Side-chain changes in a minibinder for tetratricopeptide repeat protein 26

The target is tetratricopeptide repeat protein 26 from Lepisosteidae, possibly a single domain of it.

Target sequence: MNQKARLAWELYLKMETSSESFSLLQLIANDCYKMGQFYYSAKAFDVLERLDPSPEYWEGKRGACVGIFQLILAGREPRETLREVLPLLRNTGNPQVEYIIRALRKWAKDNRVSL

Starting minibinder: SPEDEDFRTFAFILGRWLTRGGFTPRKKAQALRLLREHLADYPLAAELRARLDRATTAEDAQRAVDAVL

Predicted starting complex, target first:
Amino acid sequence: MNQKARLAWELYLKMETSSESFSLLQLIANDCYKMGQFYYSAKAFDVLERLDPSPEYWEGKRGACVGIFQLILAGREPRETLREVLPLLRNTGNPQVEYIIRALRKWAKDNRVSL
Amino acid sequence: SPEDEDFRTFAFILGRWLTRGGFTPRKKAQALRLLREHLADYPLAAELRARLDRATTAEDAQRAVDAVL
């Protein structure tokens, strides 16, 4: 289920940086978000934010990371995926993220997920 | 099948990428190379590649993708 966008992400990774690869990355970020493929949406927004810092891309990444956590709570995503969420959130430097990280760490401790 | 669904998700995104901002020979060549070299094991990849190879316009490219969705 949550790996359906893997092929599109791998296409992006094989491309040289260009306006065409940036356009693909925008599509992965937004289309995956709409499909509920939050893992690849979050990864795509993270790269977009680094290439062109924008509140929109940070907001998309934050929403996708919350989406990953919601899938974990619903049993639709492996709990171990939480290990990849924390680095994505730390890359932003946004102080509001501290509350999210603290909530994720508490949940992981309560549920015996090694971070 | 799960493999077909994964390919169709890729094809959907590929179609939007190919047609966004114009269907250029460079995008066509990139897509065909990736289908041939990295996705050959997917049953629908050969069909998409054959149709896309014949495509010369954005409308052709969209029809090629729609055929495998």
């Amino acid at each position: 289920m949550n790996q359906k966008a893997r092929l599109a992400w791998e296409l992006y990774l094989k491309m040289e940086t260009s306006s065409e690869s940036f356009s693909l990355l925008q599509l992965i970020a937004n289309d995956c978000y709409k499909m509920g493929q939050f893992y690849y949406s979050a990864k795509a927004f993270d790269v977009l934010e680094r290439l062109d810092p924008s509140p929109e891309y940070w907001e998309g990444k934050r929403g996708a990371c919350v989406g990953i956590f919601q899938l974990i709570l619903a049993g639709r995503e492996p709990r171990e995926t939480l290990r990849e969420v924390l680095p994505l959130l730390r890359n932003t430097g946004n102080p509001q993220v501290e509350y999210i990280i603290r909530a994720l760490r508490k949940w992981a401790k309560d549920n015996r997920v090694s971070l | 099948s799960p493999e077909d669904e994964d390919f169709r998700t890729f094809a959907f995104i590929l179609g939007r990428w190919l047609t966004r901002g114009g269907f250029t020979p460079r995008k066509k060549a990139q897509a065909l190379r990736l289908l041939r070299e990295h996705l050959a094991d997917y049953p629908l990849a050969a069909e998409l590649r054959a149709r896309l190879d014949r495509a010369t316009t954005a409308e052709d490219a969209q029809r090629a993708v729609d055929a495998v969705l």

Every structure and effect described here is a prediction, and none rests on a binding measurement.

What does D6N/F10V/R20Q do to the starting design, our first baseline? In the binder's first helix, D6 touches target K4 and F10 lies against target L7, A8 and L11, while loop residue R20 hydrogen-bonds to target S23 and Q26. Computed binding drops sharply. The mutant has no reliable placement on the target. Valine may be too small to replace the ring, but the three changes cannot be separated.

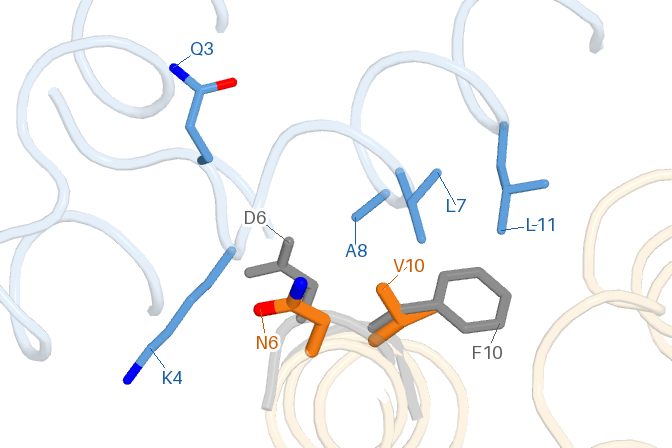
F10V and D6N near target K4, L7, A8 and L11, with old side chains in gray, new ones in orange and target residues in blue. The close-ups each come from a single predicted structure, whose polar contacts are dashed; some don't hold up in repeat predictions, and the text doesn't count them.

How does F12I/R16Y/K27A fare? Binder F12 rests on target M35, R16 forms a salt bridge with target D31, and K27, in the second helix, meets target E20. The predicted effect is strongly negative. No dependable complex emerges, perhaps because the salt bridge is gone, though any of the changes could contribute.

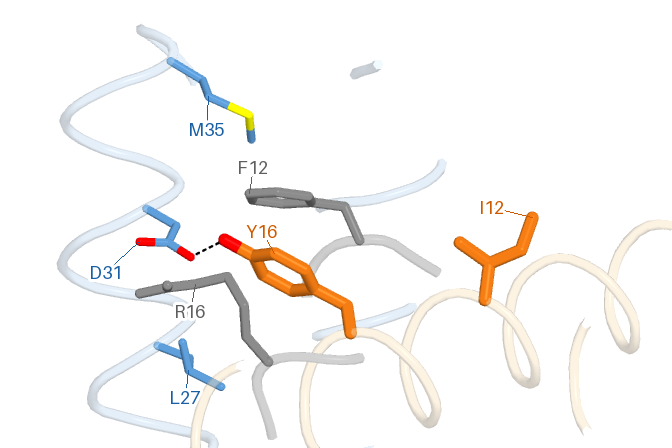
R16Y and F12I beside target L27, D31 and M35.

What about I13N alone? Binder I13, in the first helix, sits against target A8. The modelled interface deteriorates badly. The binder's position becomes uncertain, which suggests that a polar amide is a poor substitute for isoleucine against this small nonpolar residue.

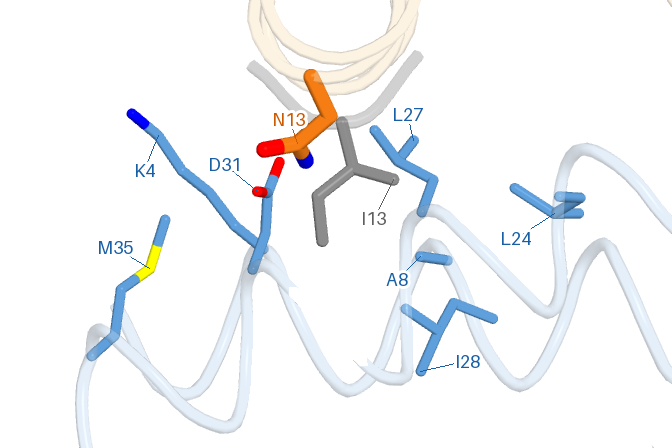
I13N among target A8, L24, L27, I28 and D31.

What happens with F12M/I13V/L34D? Binder F12 and I13 contact target M35 and A8, and L34, in the second helix, leans on target L11 and K14. Computed binding falls a long way. There is no trustworthy structure to inspect. Placing a charge beside target L11 could be costly, as could trimming I13.

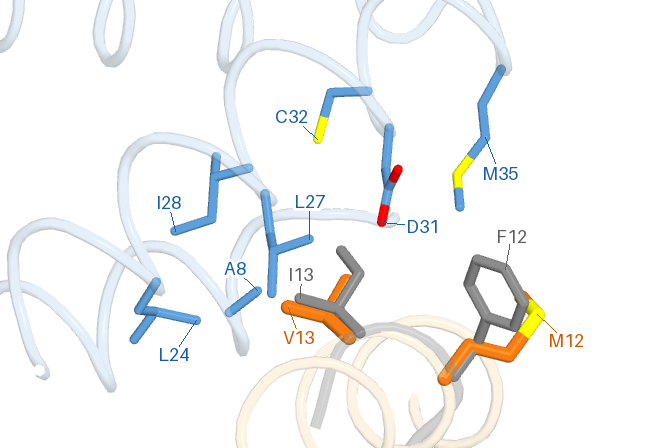
I13V and F12M near target A8, I28 and M35, with the mutant laid onto the baseline's pose.

How does I13S compare with the baseline, where isoleucine touches target A8? The predicted effect is negative. Serine contacts target L27 and I28 instead and hydrogen-bonds to D31, while binder T9 loses target K4 and M35. The new bond apparently does not repay the lost nonpolar fit.

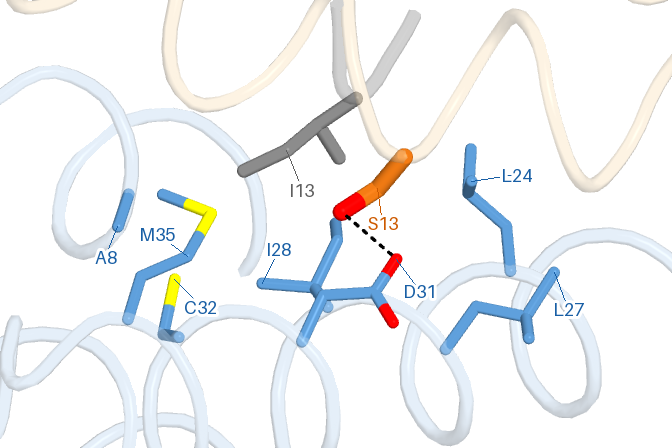
I13S with target A8, L27, I28 and D31.

What does R16M do? Binder R16 lies along target L27 and pairs with D31. Computed binding goes down steeply. The model cannot settle on an arrangement for the two proteins. Methionine is long and flexible like arginine but uncharged, so the charge pair probably matters.

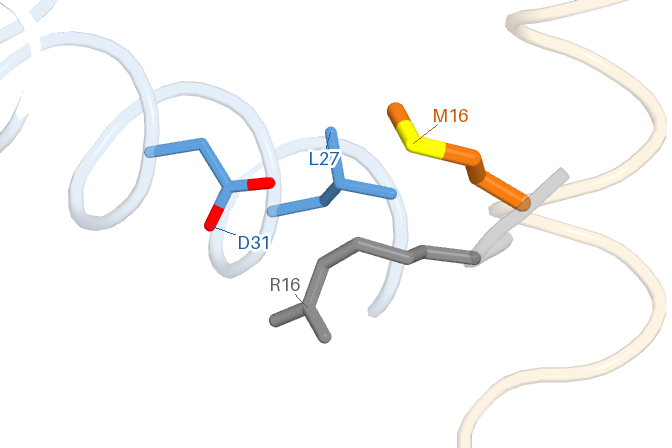
R16M next to target L27 and D31.

And F12L/I13K/L34Y? The original residues touch target M35, A8, and L11 with K14, respectively. The modelled interface deteriorates severely. With no credible complex, the cause is open, although lysine beside target A8 would bring a charge into a nonpolar contact.

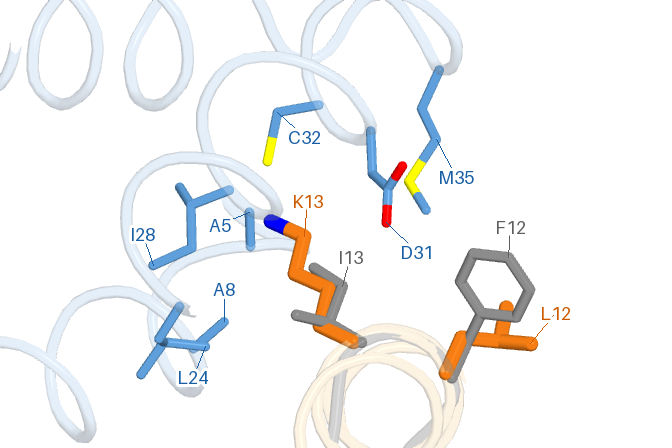
I13K and F12L near target A8, D31 and M35, with the mutant superimposed on the baseline's pose.

What comes of R16F, which puts a ring where arginine meets target L27 and D31? The effect on predicted binding is large and negative. This mutant also lacks a well-defined placement. Like methionine, phenylalanine could cover a leucine but offers an aspartate no charged partner, the likely problem in both cases.

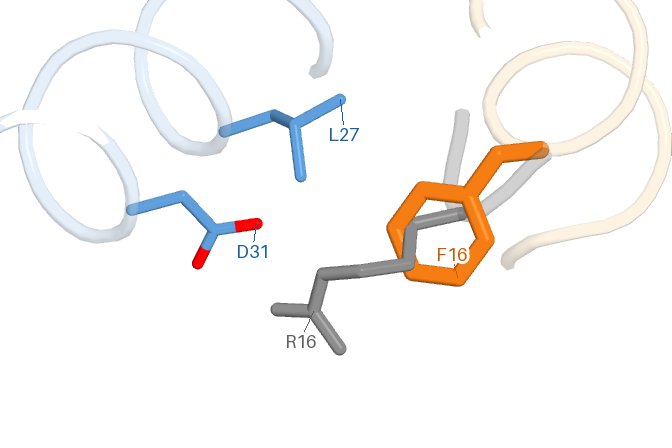
R16F facing target L27 and D31.

How does R16L/Q30Y/L39F turn out? Besides the R16 salt bridge, this alters binder Q30, a second-helix residue on target M15, and L39, a loop residue on target L7. Computed binding is much lower. No reliable complex forms in the model. Losing R16 may be explanation enough, so little can be said about the other changes.

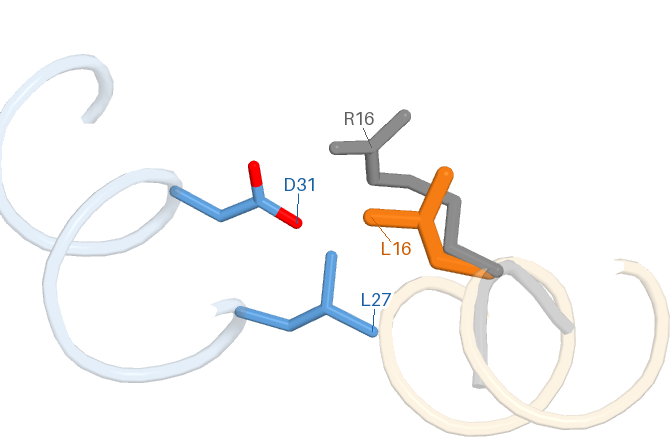
R16L by target L27 and D31, with the mutant overlaid on the baseline's pose.

What does the charge reversal R20E bring? From its loop, binder R20 hydrogen-bonds to target Q26 and the backbone of S23, and touches L27. Computed binding goes up, and this mutant becomes the baseline. The glutamate only grazes target S23 and L27. Elsewhere, binder D6 gains a salt bridge with target R6 and hydrogen bonds to the backbone of R6 and L7, while binder Y42 loses its bond to R6. Removing the arginine may let the binder settle differently.

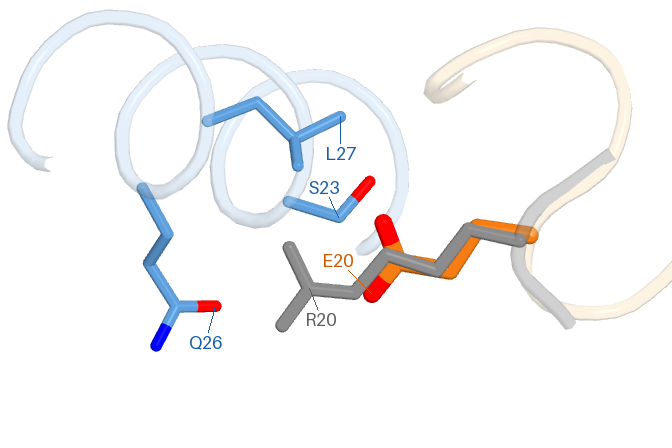
R20E near target S23, Q26 and L27.

Does D6E/T24S/R26H make a difference? Binder D6 now engages target K4, R6 and L7, loop residue T24 has no consistent partner, and R26, in the second helix, brushes target E20. Computed binding stays about level, so the baseline stands. Binder E6 keeps the salt bridge without the backbone bonds, and S24 and H26 skim target E20. Binder Y42 regains its bond to target R6, possibly offsetting the losses.

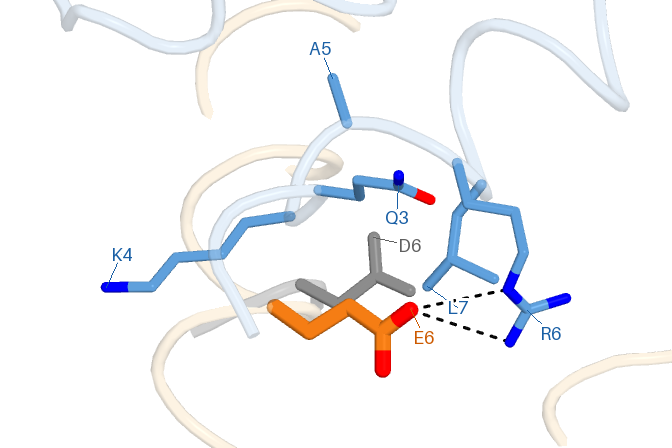
D6E beside target K4, R6 and L7.

What about R26I, given the arginine's light contact with target E20? The modelled interface deteriorates greatly. Isoleucine finds no lasting partner, and binder D6 loses its bonds to target R6 and L7. A polar side chain may suit the spot near target E20 better, but the local contacts do not explain so large a drop.

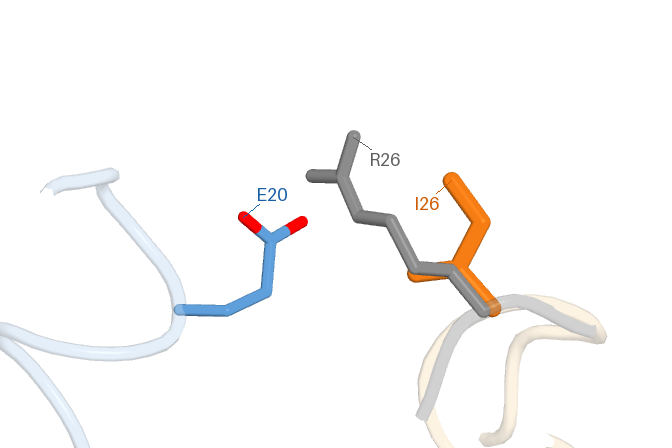
R26I near target E20.

How does the neighboring change K27R fare? Binder K27 also makes only glancing contact with target E20. The predicted effect is positive, and K27R joins R20E in the baseline. Arginine forms a salt bridge with target E20 and a hydrogen bond to S23, while binder L34 picks up target M15 and binder L39 picks up L11. Its longer reach and broad charged tip plausibly let it engage both polar partners.

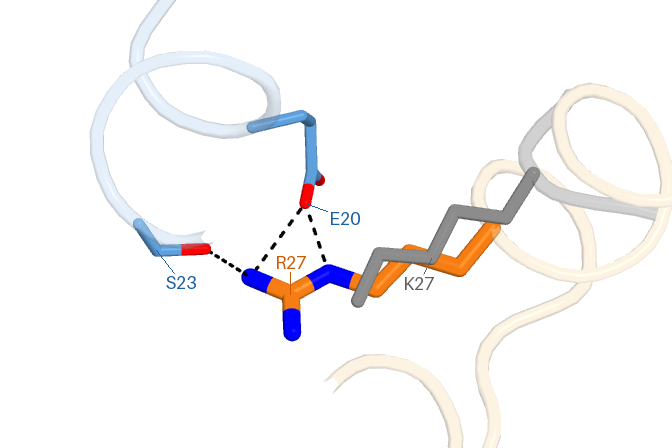
K27R with target E20 and S23.

What follows from T9Y/F12Q/L34F? Binder T9, in the first helix, hydrogen-bonds to the backbone of target K4 and touches A5 and M35. F12 also meets target M35, and L34 meets M15. Computed binding goes down heavily. Y9 lacks the backbone bond and Q12 leaves M35, although F34 reaches target L11 and K14. Binder D6 also loses its bonds to target R6. A loosened first helix is a plausible cause, but no change is isolated.

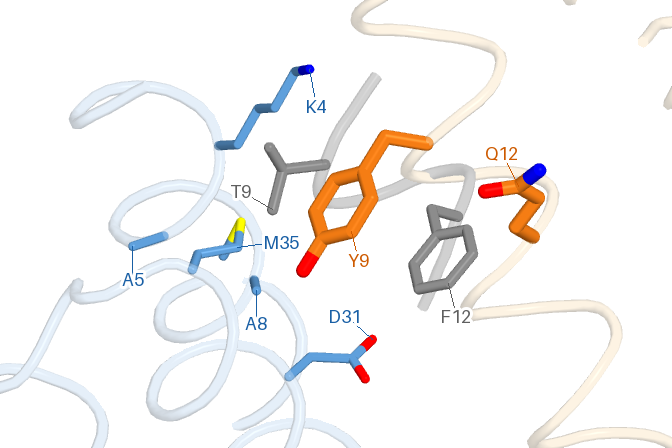
T9Y and F12Q around target K4, A5 and M35.

What does R27K/Q30V/L34Y do? Binder R27 bonds to target E20 and S23, Q30 brushes target M15, and L34 rests against that same methionine. The modelled interface improves, making this the baseline. The restored K27 touches target E20 without a salt bridge, and V30 sits against M15. Y34 lies along target L7, E10, L11 and K14, hydrogen-bonding to the backbone of L7 and L11. The tyrosine and valine probably outweigh both the lost arginine bonds and the loss of binder D6's bonds to target R6, though the credit belongs to the set. The earlier poor result with L34Y may therefore reflect its companions.

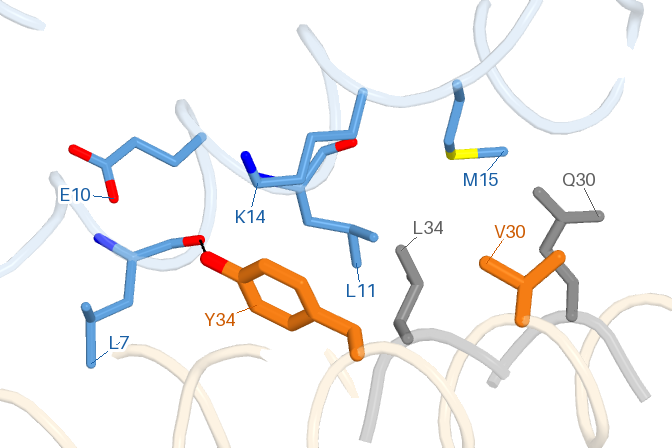
L34Y and Q30V against target L7, E10, L11, K14 and M15.

What is the effect of I13F, a larger side chain where isoleucine meets target A8? Computed binding goes down. The ring touches target A5, A8, I28, D31, C32 and M35, but binder T9 loses M35 and binder R16 loses its close fit against D31. It seems to crowd its neighbors. Together with the asparagine and serine results, this suggests that both size and nonpolar character count here.

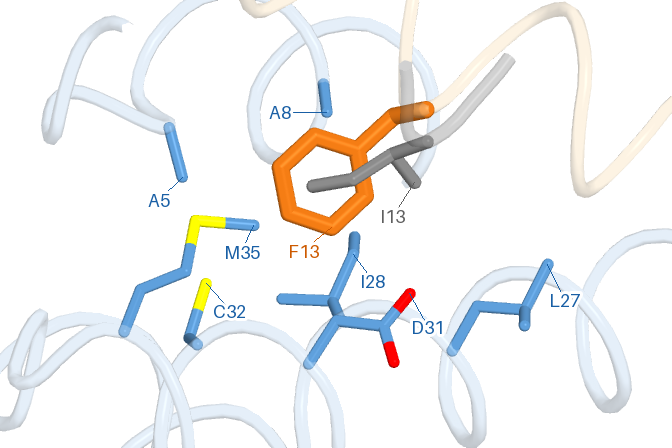
I13F among target A5, A8, I28, D31, C32 and M35.

Does E20L in the binder's loop matter? The glutamate there only skims target L27. Predicted binding is essentially unchanged, and the baseline is kept. Leucine makes similarly faint contact with target S23 and L27. The earlier gain from R20E thus probably owes more to removing arginine than to adding negative charge.

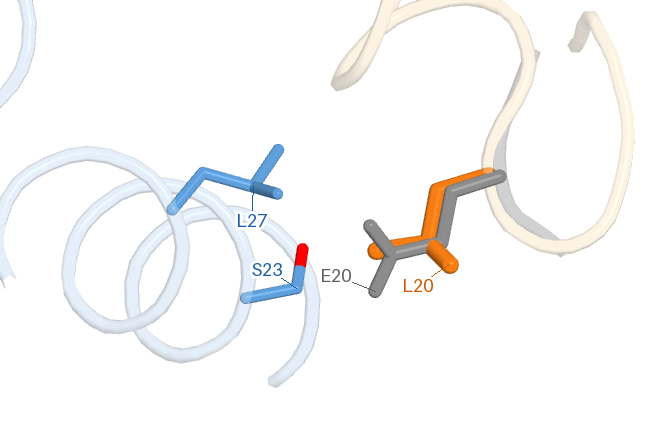
Binder E20L near target S23 and L27.

How does D6E/F10S/L39F perform? Binder D6 now grazes target Q3, K4 and L7, F10 covers L7, A8 and L11, and L39 touches L7. The predicted effect is severely negative. The binder has no convincing position on the target. Both mutants that shrink F10 end this way, which points to the ring, although neither tests it alone.

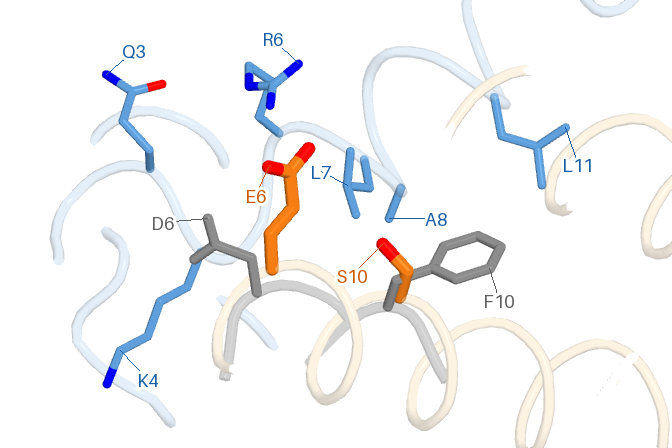
F10S and D6E near target K4, L7, A8 and L11, with the mutant laid onto the baseline's pose.

What about D6N/R26K/K27V? Binder D6 lightly touches target Q3, K4 and L7, while R26 brushes target E20 and K27 rests against it. The modelled interface holds roughly steady, and the baseline stays. N6 remains peripheral, K26 forms a salt bridge with target E20, and V27 keeps contact with it. Binder F10 loses target L11 and binder W17 loses its bond to target S23, so gains and losses may cancel.

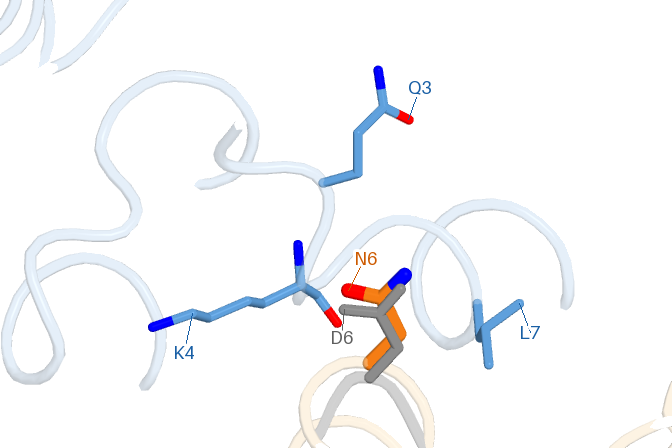
D6N beside target Q3, K4 and L7.

The best design overall carries R20E/Q30V/L34Y, with position 27 back at lysine. Its interface is confidently modelled, and its computed binding is far above that of the start.

Final minibinder: SPEDEDFRTFAFILGRWLTEGGFTPRKKAVALRYLREHLADYPLAAELRARLDRATTAEDAQRAVDAVL

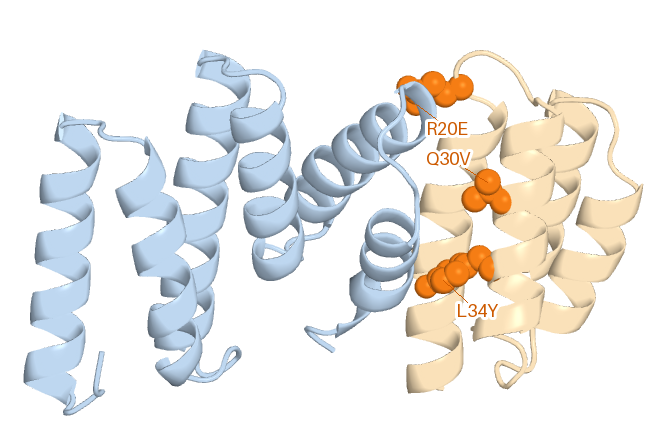
The whole final complex, with the target in pale blue, the binder in pale orange and side chains that differ from the start as orange spheres.

The predictions favor a largely nonpolar binding face anchored by a charge pair. The firmest evidence is for arginine at binder position 16, opposite target D31, and a medium-sized hydrophobic residue, isoleucine, at 13, against target A8. Combined changes also support keeping F10 over target L7, A8 and L11, and T9 and F12 by target M35. Binder W17, never varied, spans target M15, E20, S23, L24 and L27.

On the second helix, the predictions favor valine at 30 against target M15 together with tyrosine at 34, whose ring and hydroxyl suit the stretch from target L7 to K14. Near target E20, position 26 appears to want a polar or basic residue. Arginine at 27 improves computed binding on its own, but is untested alongside V30 and Y34. Binder positions 6 and 20 seem more forgiving, though the models prefer 20 without its arginine. They argue against uncharged residues at 16, polar or bulky ones at 13, small ones at 10 and isoleucine at 26.